# Design review: a nanobody against ribosomal protein uL18

A methionine, the only one in the binding site, sits on a helix beside an alanine and near a glutamate. The site also includes lysine-rich helical surfaces, a charged loop and strands bearing aliphatic and polar side chains. The target is large ribosomal subunit protein uL18 from Candidatus Pacearchaeota, and the binder is a 119-residue nanobody. All structures and binding outcomes here are computed, not measured.

Target sequence: MINVPKRRRREGKTDYKHRKRMLKGEKARVLFKKTNKRIIGQYVISKESQDYVIITANSGELLAMGWPKEWEGSLKSLPAAYLTGLLLGKKIKDNDKTNNEGVLDLGLYRNVKKSRIYAYAKGIIDAGIKMPVNEKMFPDKERIEGMHMKKDVKEVIEKITKKLGAKK

Starting nanobody: DVQLVESGGGLVQAGGSLRLSCAASGFTKKDYSMYWGRQAPGKGREWVSGILGKSGFTYYADSVKGRFTISRDNAKNTLYLQMNNLKPEDTALYYCARDGYDTIDNVYWGQGTQVTVSS

Here is the predicted structure of the unmutated complex.
């Protein structure tokens, strides 16, 4: 259970030296994380040598937006990554502290073209967030639409996209 | 410094109503998205509803859509969940949550308030 304040649980874990070298320009960073079952997007600001996660999107939220329960095992797929990015982008737009911008930070993930990280980044940009990313890194539209998954993924993506108010 | 305190749970017969409250302190609520989640005995936590930052956009799990309404009062820093037409499967510990805090963790959850719906 997560009954305790997060501050007490996690404050000593960050490598401050590594972070300082990464924080040139002091722009907000957009992070991508995978857990065993989910994708988590984070919007992070740095202040006084500490990171603060101020916005989070979890692919589990998609289950409350039209992602079918029988597809719960696919909440780490390319379409799920894209939609998690779209959700994060909408939350970024809804927060006055962000200026609707950020910088993609791969952290420890490899820089792989057409990967889930770049599907996620595409979703953030499609939500209207200014984030520099080379367009050649994005997965093709067909892969984001889940052509390999033999599910009605297009329909699911369209329904969730419409709920979030973003254009395709 | 951040505190989320849920209240308003209890025992209610099927078909009844409850209104959950989440008193928030240590931050300005309008800048953060907030959520209700629940955990039935022996099951994982699930998202019930969310209300996004400035826009006030809301979403609901299919199992509660049409029966539950999320809202907030920014002047009182309070999040609400109005639960109507309650069913036994709504029995769970209900948690309030918000985005981000001053650590790397994703979401700060409150202690929870128990809702028990008898048939």
């Amino acid at each position: 259970m997560i009954n305790v304040p997060k501050r007490r649980r996690r404050e000593g874990k960050t490598d401050y030296k590594h972070r300082k070298r990464m924080l040139k320009g002091e722009k907000a960073r957009v992070l991508f994380k995978k857990t065993n079952k989910r994708i988590i997007g984070q919007y992070v600001i740095s202040k006084e040598s500490q990171d603060y996660v101020i916005i989070t999107a979890n692919s589990g939220e998609l289950l409350a937006m039209g992602w079918p329960k029988e597809w719960e095992g696919s909440l780490k797929s390319l379409p799920a990554a894209y939609l998690t990015g779209l959700l994060l982008g909408k939350k970024i737009k809804d927060n006055d502290k962000t200026n609707n911008e950020g910088v993609l930070d791969l952290g420890l993930y490899r820089n792989v073209k057409k990967s889930r990280i770049y599907a996620y980044a595409k979703g953030i940009i499609d939500a209207g967030i200014k984030m520099p990313v080379n367009e050649k890194m994005f997965p093709d539209k067909e892969r984001i639409e889940g052509m390999h998954m033999k599910k009605d993924v297009k329909e699911v993506i369209e329904k969730i996209t419409k709920k979030l108010g973003a254009k395709k | 410094d951040v505190q989320l305190v849920e209240s308003g749970g209890g025992l209610v017969q099927a078909g009844g109503s409850l209104r959950l409250s989440c008193a928030a302190s240590g931050f300005t609520k309008k800048d953060y998205s907030m959520y209700w989640g629940r955990q039935a005995p022996g099951k994982g936590r699930e998202w019930v509803s969310g209300i996004l930052g400035k826009s006030g956009f809301t979403y609901y799990a299919d199992s509660v859509k049409g029966r539950f309404t999320i809202s907030r009062d920014n002047a009182k820093n309070t999040l609400y969940l109005q639960m109507n037409n309650l069913k036994p499967e709504d029995t769970a510990l209900y948690y309030c949550a918000r985005d981000g805090y001053d650590t790397i963790d994703n979401v700060y959850w409150g202690q929870g308030t128990q809702v028990t719906v008898s048939s």

Numbering runs sequentially along each chain, without an antibody scheme. Each trial edits the working design, meaning the best nanobody so far.

## Trial 1: I104F/D105P

Predicted affinity with I104F/D105P is compromised. In CDR3, position 104 loses its backbone hydrogen bond to target Q42, and the phenylalanine finds no steady partner. Binder P105 settles against target Y52, but the pose shifts and packing on target G60 and E61 is reduced. The new contact apparently does not repay these losses, and both edits are dropped.

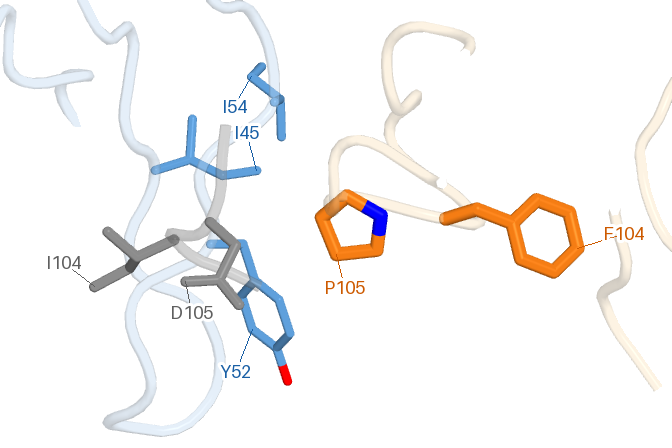
I104F/D105P near target I45, Y52 and I54, with the old binder overlaid on the new pose, old side chains gray, new ones orange and target residues blue. Here and below, any dashes link polar atoms that lie close in one sampled model; a bond that most other predictions lack is treated as absent in the text.

## Trial 2: L52N

If the binder takes on L52N, its engagement is predicted to be severely impaired. L52 in CDR2 lies against target K90 and K91, and the variant has no reliable pose. Lysine stems are hydrocarbon and probably suit leucine better than a polar amide. L52 stays.

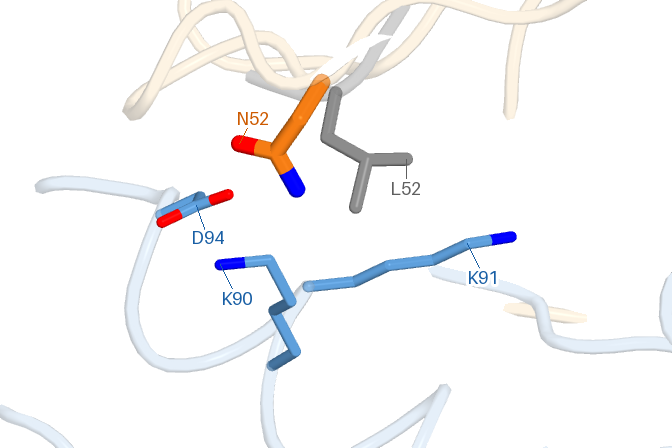
L52N overlaid on the earlier pose, beside target K90, K91 and D94.

## Trial 3: D102E/Y108M

D102E/Y108M yields a tighter predicted binder. In CDR3, D102 has no steady contact, whereas the longer E102 reaches target V53. The pose shifts, and binder G100 gains a backbone-to-backbone hydrogen bond with target I54. Position 108 has no steady contact before or after, although its contribution cannot be separated. Both edits enter the working design.

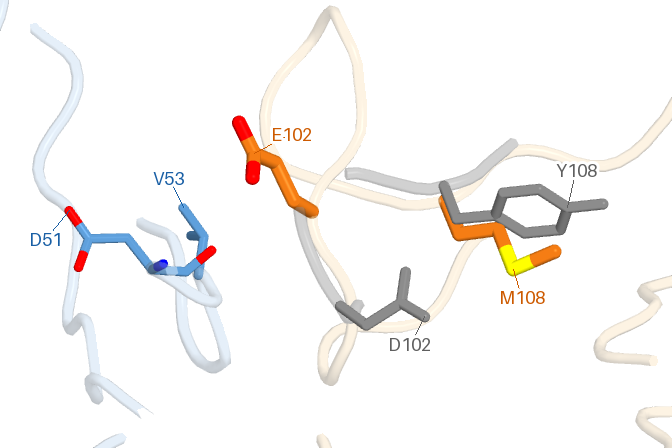
D102E/Y108M with target D51 and V53, the old binder overlaid on the new pose.

## Trial 4: F57D/Y59N

F57D/Y59N is predicted to underperform the working design by a wide margin. In CDR2, F57 rests on target K90, K163 and L164. Binder Y59 covers target E61, A64 and M65 and hydrogen-bonds to E61. Small polar replacements probably cannot cover these surfaces, and no dependable pose emerges. Both rings are retained.

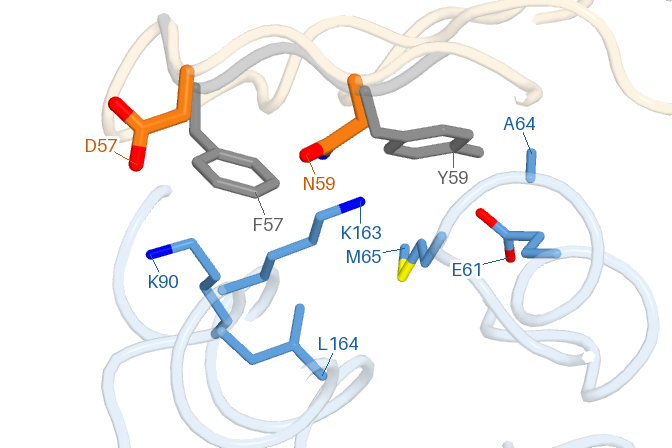
F57D/Y59N overlaid on the earlier pose, with target E61, A64, M65, K90, K163 and L164.

## Trial 5: Y59I/G100W

The model estimates that Y59I/G100W greatly diminishes binding. Isoleucine cannot make the tyrosine's hydrogen bond to target E61, while tryptophan adds bulk where CDR3 meets the backbone of target I54. Either could explain why the variant cannot be placed reliably. Neither is kept.

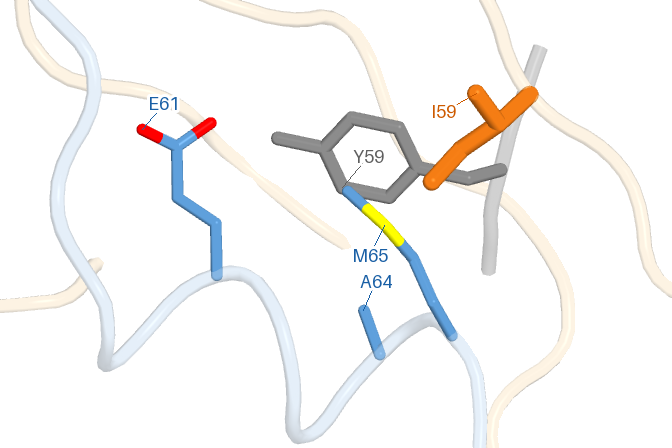
Y59I beside target E61, A64 and M65.

## Trial 6: S55H

Predicted affinity with S55H is badly compromised. S55 in CDR2 hydrogen-bonds to target D94, and histidine leaves the pose uncertain. Its ring can also form hydrogen bonds but may be too large for this close approach. Serine stays.

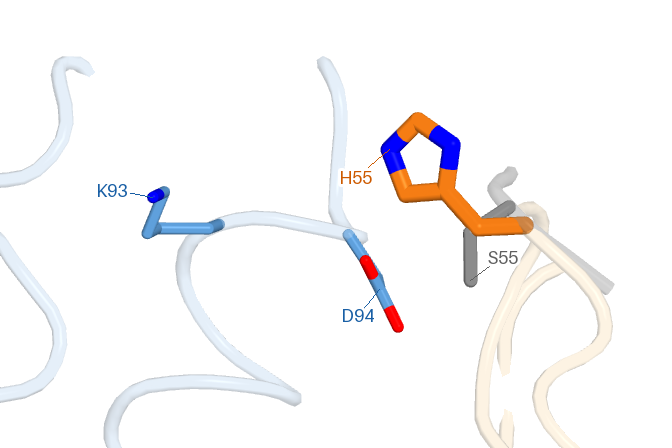
S55H beside target K93 and D94.

## Trial 7: D31H/Y59R

If the binder takes on D31H/Y59R, its engagement is expected to be greatly impaired. D31 in CDR1 touches target N95 and lies near the like-charged D96. Histidine could ease that repulsion, and arginine could pair with target E61, yet no convincing pose results. Charge matching may be a poor substitute for the tyrosine ring. The pair is dropped.

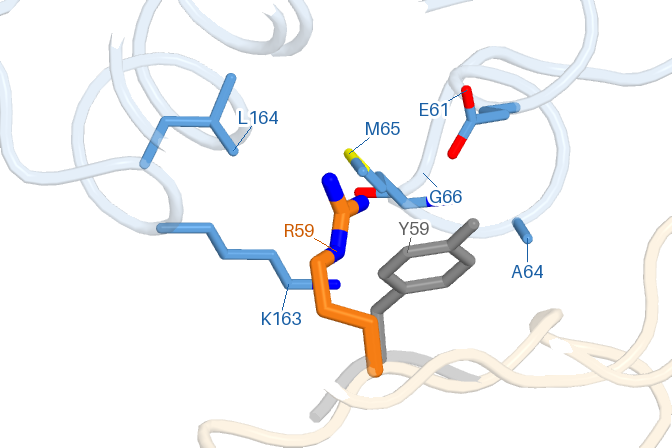
Y59R overlaid on the earlier pose, near target E61, A64, M65 and K163.

## Trial 8: Y59E/N106G

Y59E/N106G yields a far looser predicted binder, with no settled pose. The glutamate would put a negative charge beside target E61. In CDR3, glycine removes a side chain that contacts target I40, Q42 and T56 and hydrogen-bonds to Q42. This trial cannot apportion the loss, and the working design is unchanged.

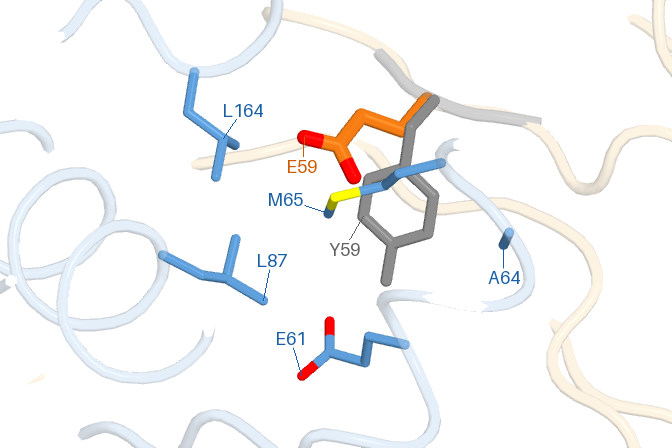
Y59E overlaid on the earlier pose, near target E61, A64 and M65.

## Trial 9: K29F/G53P

K29F/G53P is predicted to outperform the working design. Position 29 in CDR1 has no steady contact, and position 53 in CDR2 only grazes target D94, both before and after.

The changes appear in their neighbours. Binder D31 exchanges its proximity to target D96 for a salt bridge with K97, and binder L52 gains packing against target D94. Binder K54 still bonds to D94 through its backbone, though no longer backbone to backbone, while binder Y32 leaves target I54. Proline may stiffen CDR2 favorably, but neither edit is tested alone. Both are carried forward.

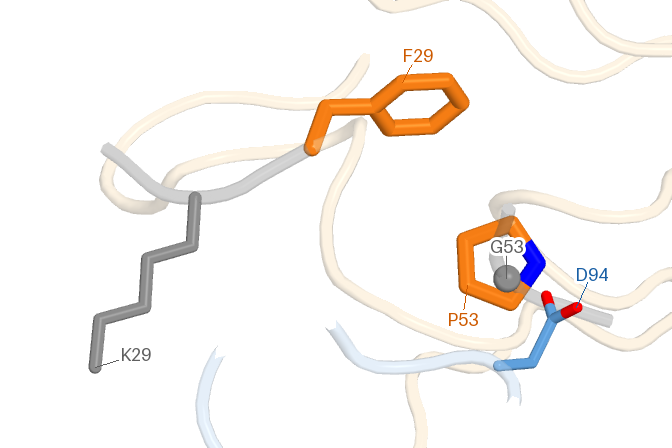
K29F/G53P, shown with target D94.

## Trial 10: F57I/E102D

The model estimates that F57I/E102D sharply diminishes binding, leaving no trustworthy pose. Binder E102 only brushes target V53 at this stage, and the starting design holds a pose with aspartate there. The likelier cause is therefore the loss of the ring against target K90, K163 and L164. Both edits are dropped.

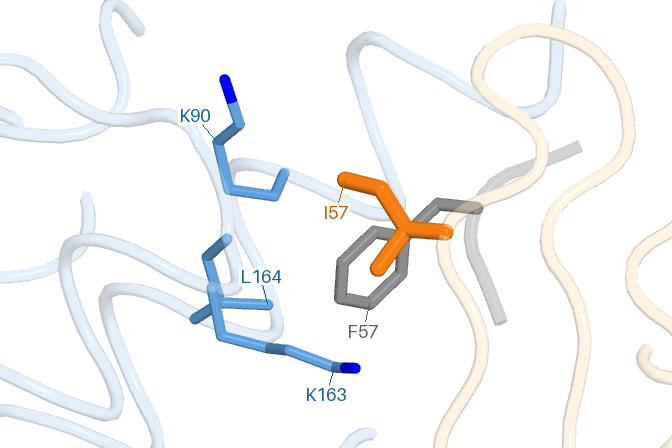
F57I beside target K90, K163 and L164.

## Trial 11: Y59T/D99Q

Predicted affinity with Y59T/D99Q is heavily compromised, and the pose is unresolved. Threonine is probably too short to span target E61, A64 and M65. In CDR3, D99 lies against target I55 and T56 and hydrogen-bonds to the backbone and side chain of T56, a geometry the longer glutamine may not reproduce. Neither edit is kept.

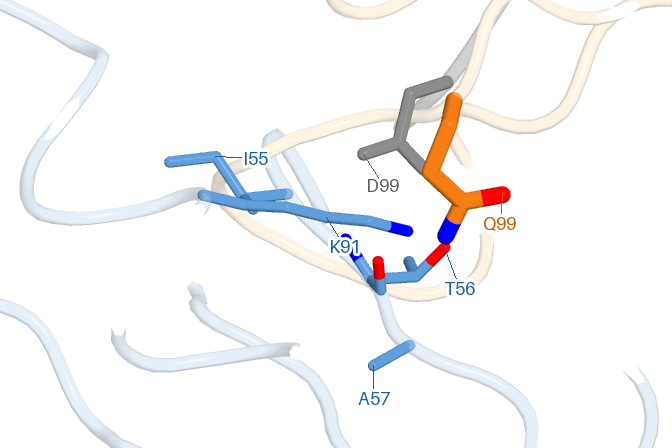
D99Q overlaid on the earlier pose, near target I55, T56, A57 and K91.

## Trial 12: G100D/N106L

If the binder takes on G100D/N106L, its engagement is predicted to be much weaker. Binder G100 skims the target strand from V53 to T56, while D100 has no steady contact. Binder L106 gives up the asparagine's contacts with target I40, Q42 and T56 and merely grazes N58. Binder D99 also loosens from the strand, and binder Y35 loses its packing against target K91. CDR3 seems to accommodate this pair poorly, and it is dropped.

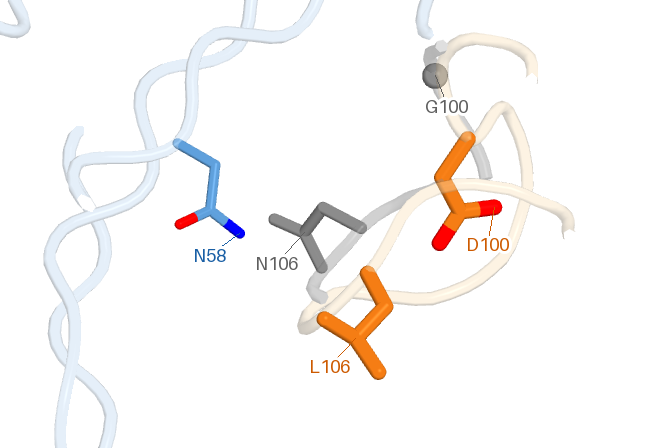
G100D/N106L with target N58, the old binder overlaid on the new pose.

## Trial 13: S55K/D99I

S55K/D99I yields a much looser predicted binder in a different pose. Binder K55 hardly reaches target D94, losing the serine's hydrogen bonds despite its complementary charge. Binder I99 leaves target I55 and T56 for E61. The short polar residues probably help set the binder's orientation, and both are retained.

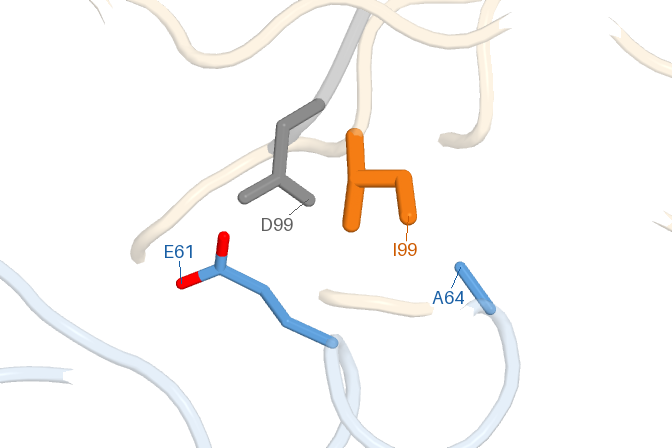
D99I near target E61 and A64, the old binder overlaid on the new pose.

## Trial 14: D31I/F57L

D31I/F57L is predicted to fall far short of the working design. Binder I31 keeps a backbone hydrogen bond to target N95 but trades the K97 salt bridge for packing. Binder L57 retains only a glancing contact with target K163, losing K90 and L164. Either loss could matter, and the pair is dropped.

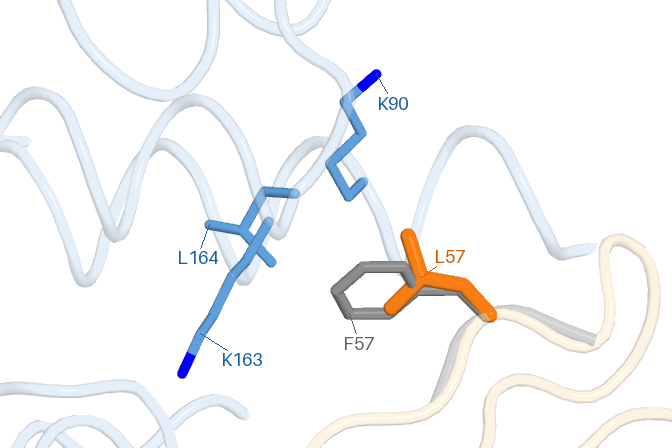
F57L beside target K90, K163 and L164.

## Trial 15: N106G

The model estimates that N106G boosts binding. Glycine keeps the backbone hydrogen bond to target T56 while shedding the side-chain contacts. Binder Y101 now bonds to target Q42 through its backbone, and binder Y32 and E102 regain packing against target I54 and V53, respectively. Hydrogen bonds from binder Y60 to target A64 and from binder D99 to the T56 side chain disappear.

Removing the side chain may let CDR3 settle along the strands. This also points to Y59E as the liability in trial 8, although the backgrounds differ. N106G is kept.

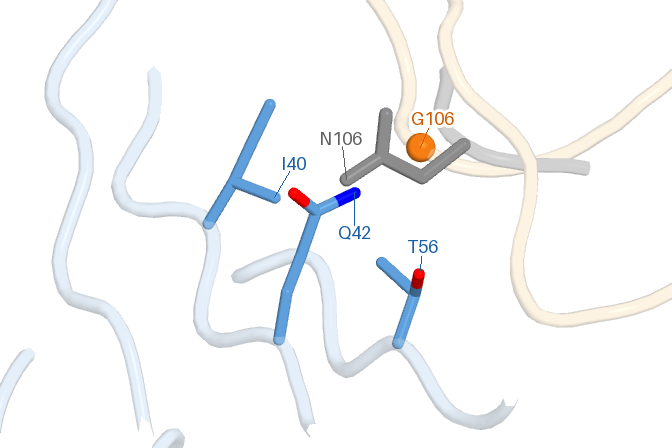
N106G beside target I40, Q42 and T56.

## What this target wants

The best design carries K29F/G53P/D102E/N106G/Y108M. It is predicted to bind far better than the start, with a confidently modelled interface.

Final sequence: DVQLVESGGGLVQAGGSLRLSCAASGFTFKDYSMYWGRQAPGKGREWVSGILPKSGFTYYADSVKGRFTISRDNAKNTLYLQMNNLKPEDTALYYCARDGYETIDGVMWGQGTQVTVSS

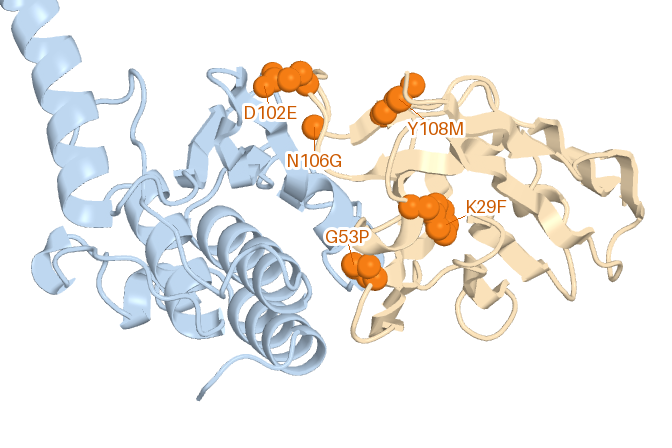
The final complex, with the target pale blue, the binder pale orange and side chains that differ from the start as orange spheres.

On the target's helices, the predictions favor a CDR2 with leucine at 52 against K90 and K91, phenylalanine at 57 against K90, K163 and L164, and tyrosine at 59 across E61, A64 and M65. They also favor a small hydrogen-bonding serine at 55 for target D94. Single edits support L52 and S55, while the evidence for the rings is consistent but comes from paired edits.

Along the strands, the predictions favor a compact CDR3, with aspartate at 99 bonding to the backbone of target T56, glycines at 100 and 106, and glutamate at 102 reaching target V53. At the charged loop, the best design pairs binder D31 with target K97 and binder K54 with target D96.

The predictions argue against replacing either ring with an aliphatic or polar residue, making position 52 polar, or adding bulk at 55, 99 or 100. A complementary charge does not appear to make up for lost fit.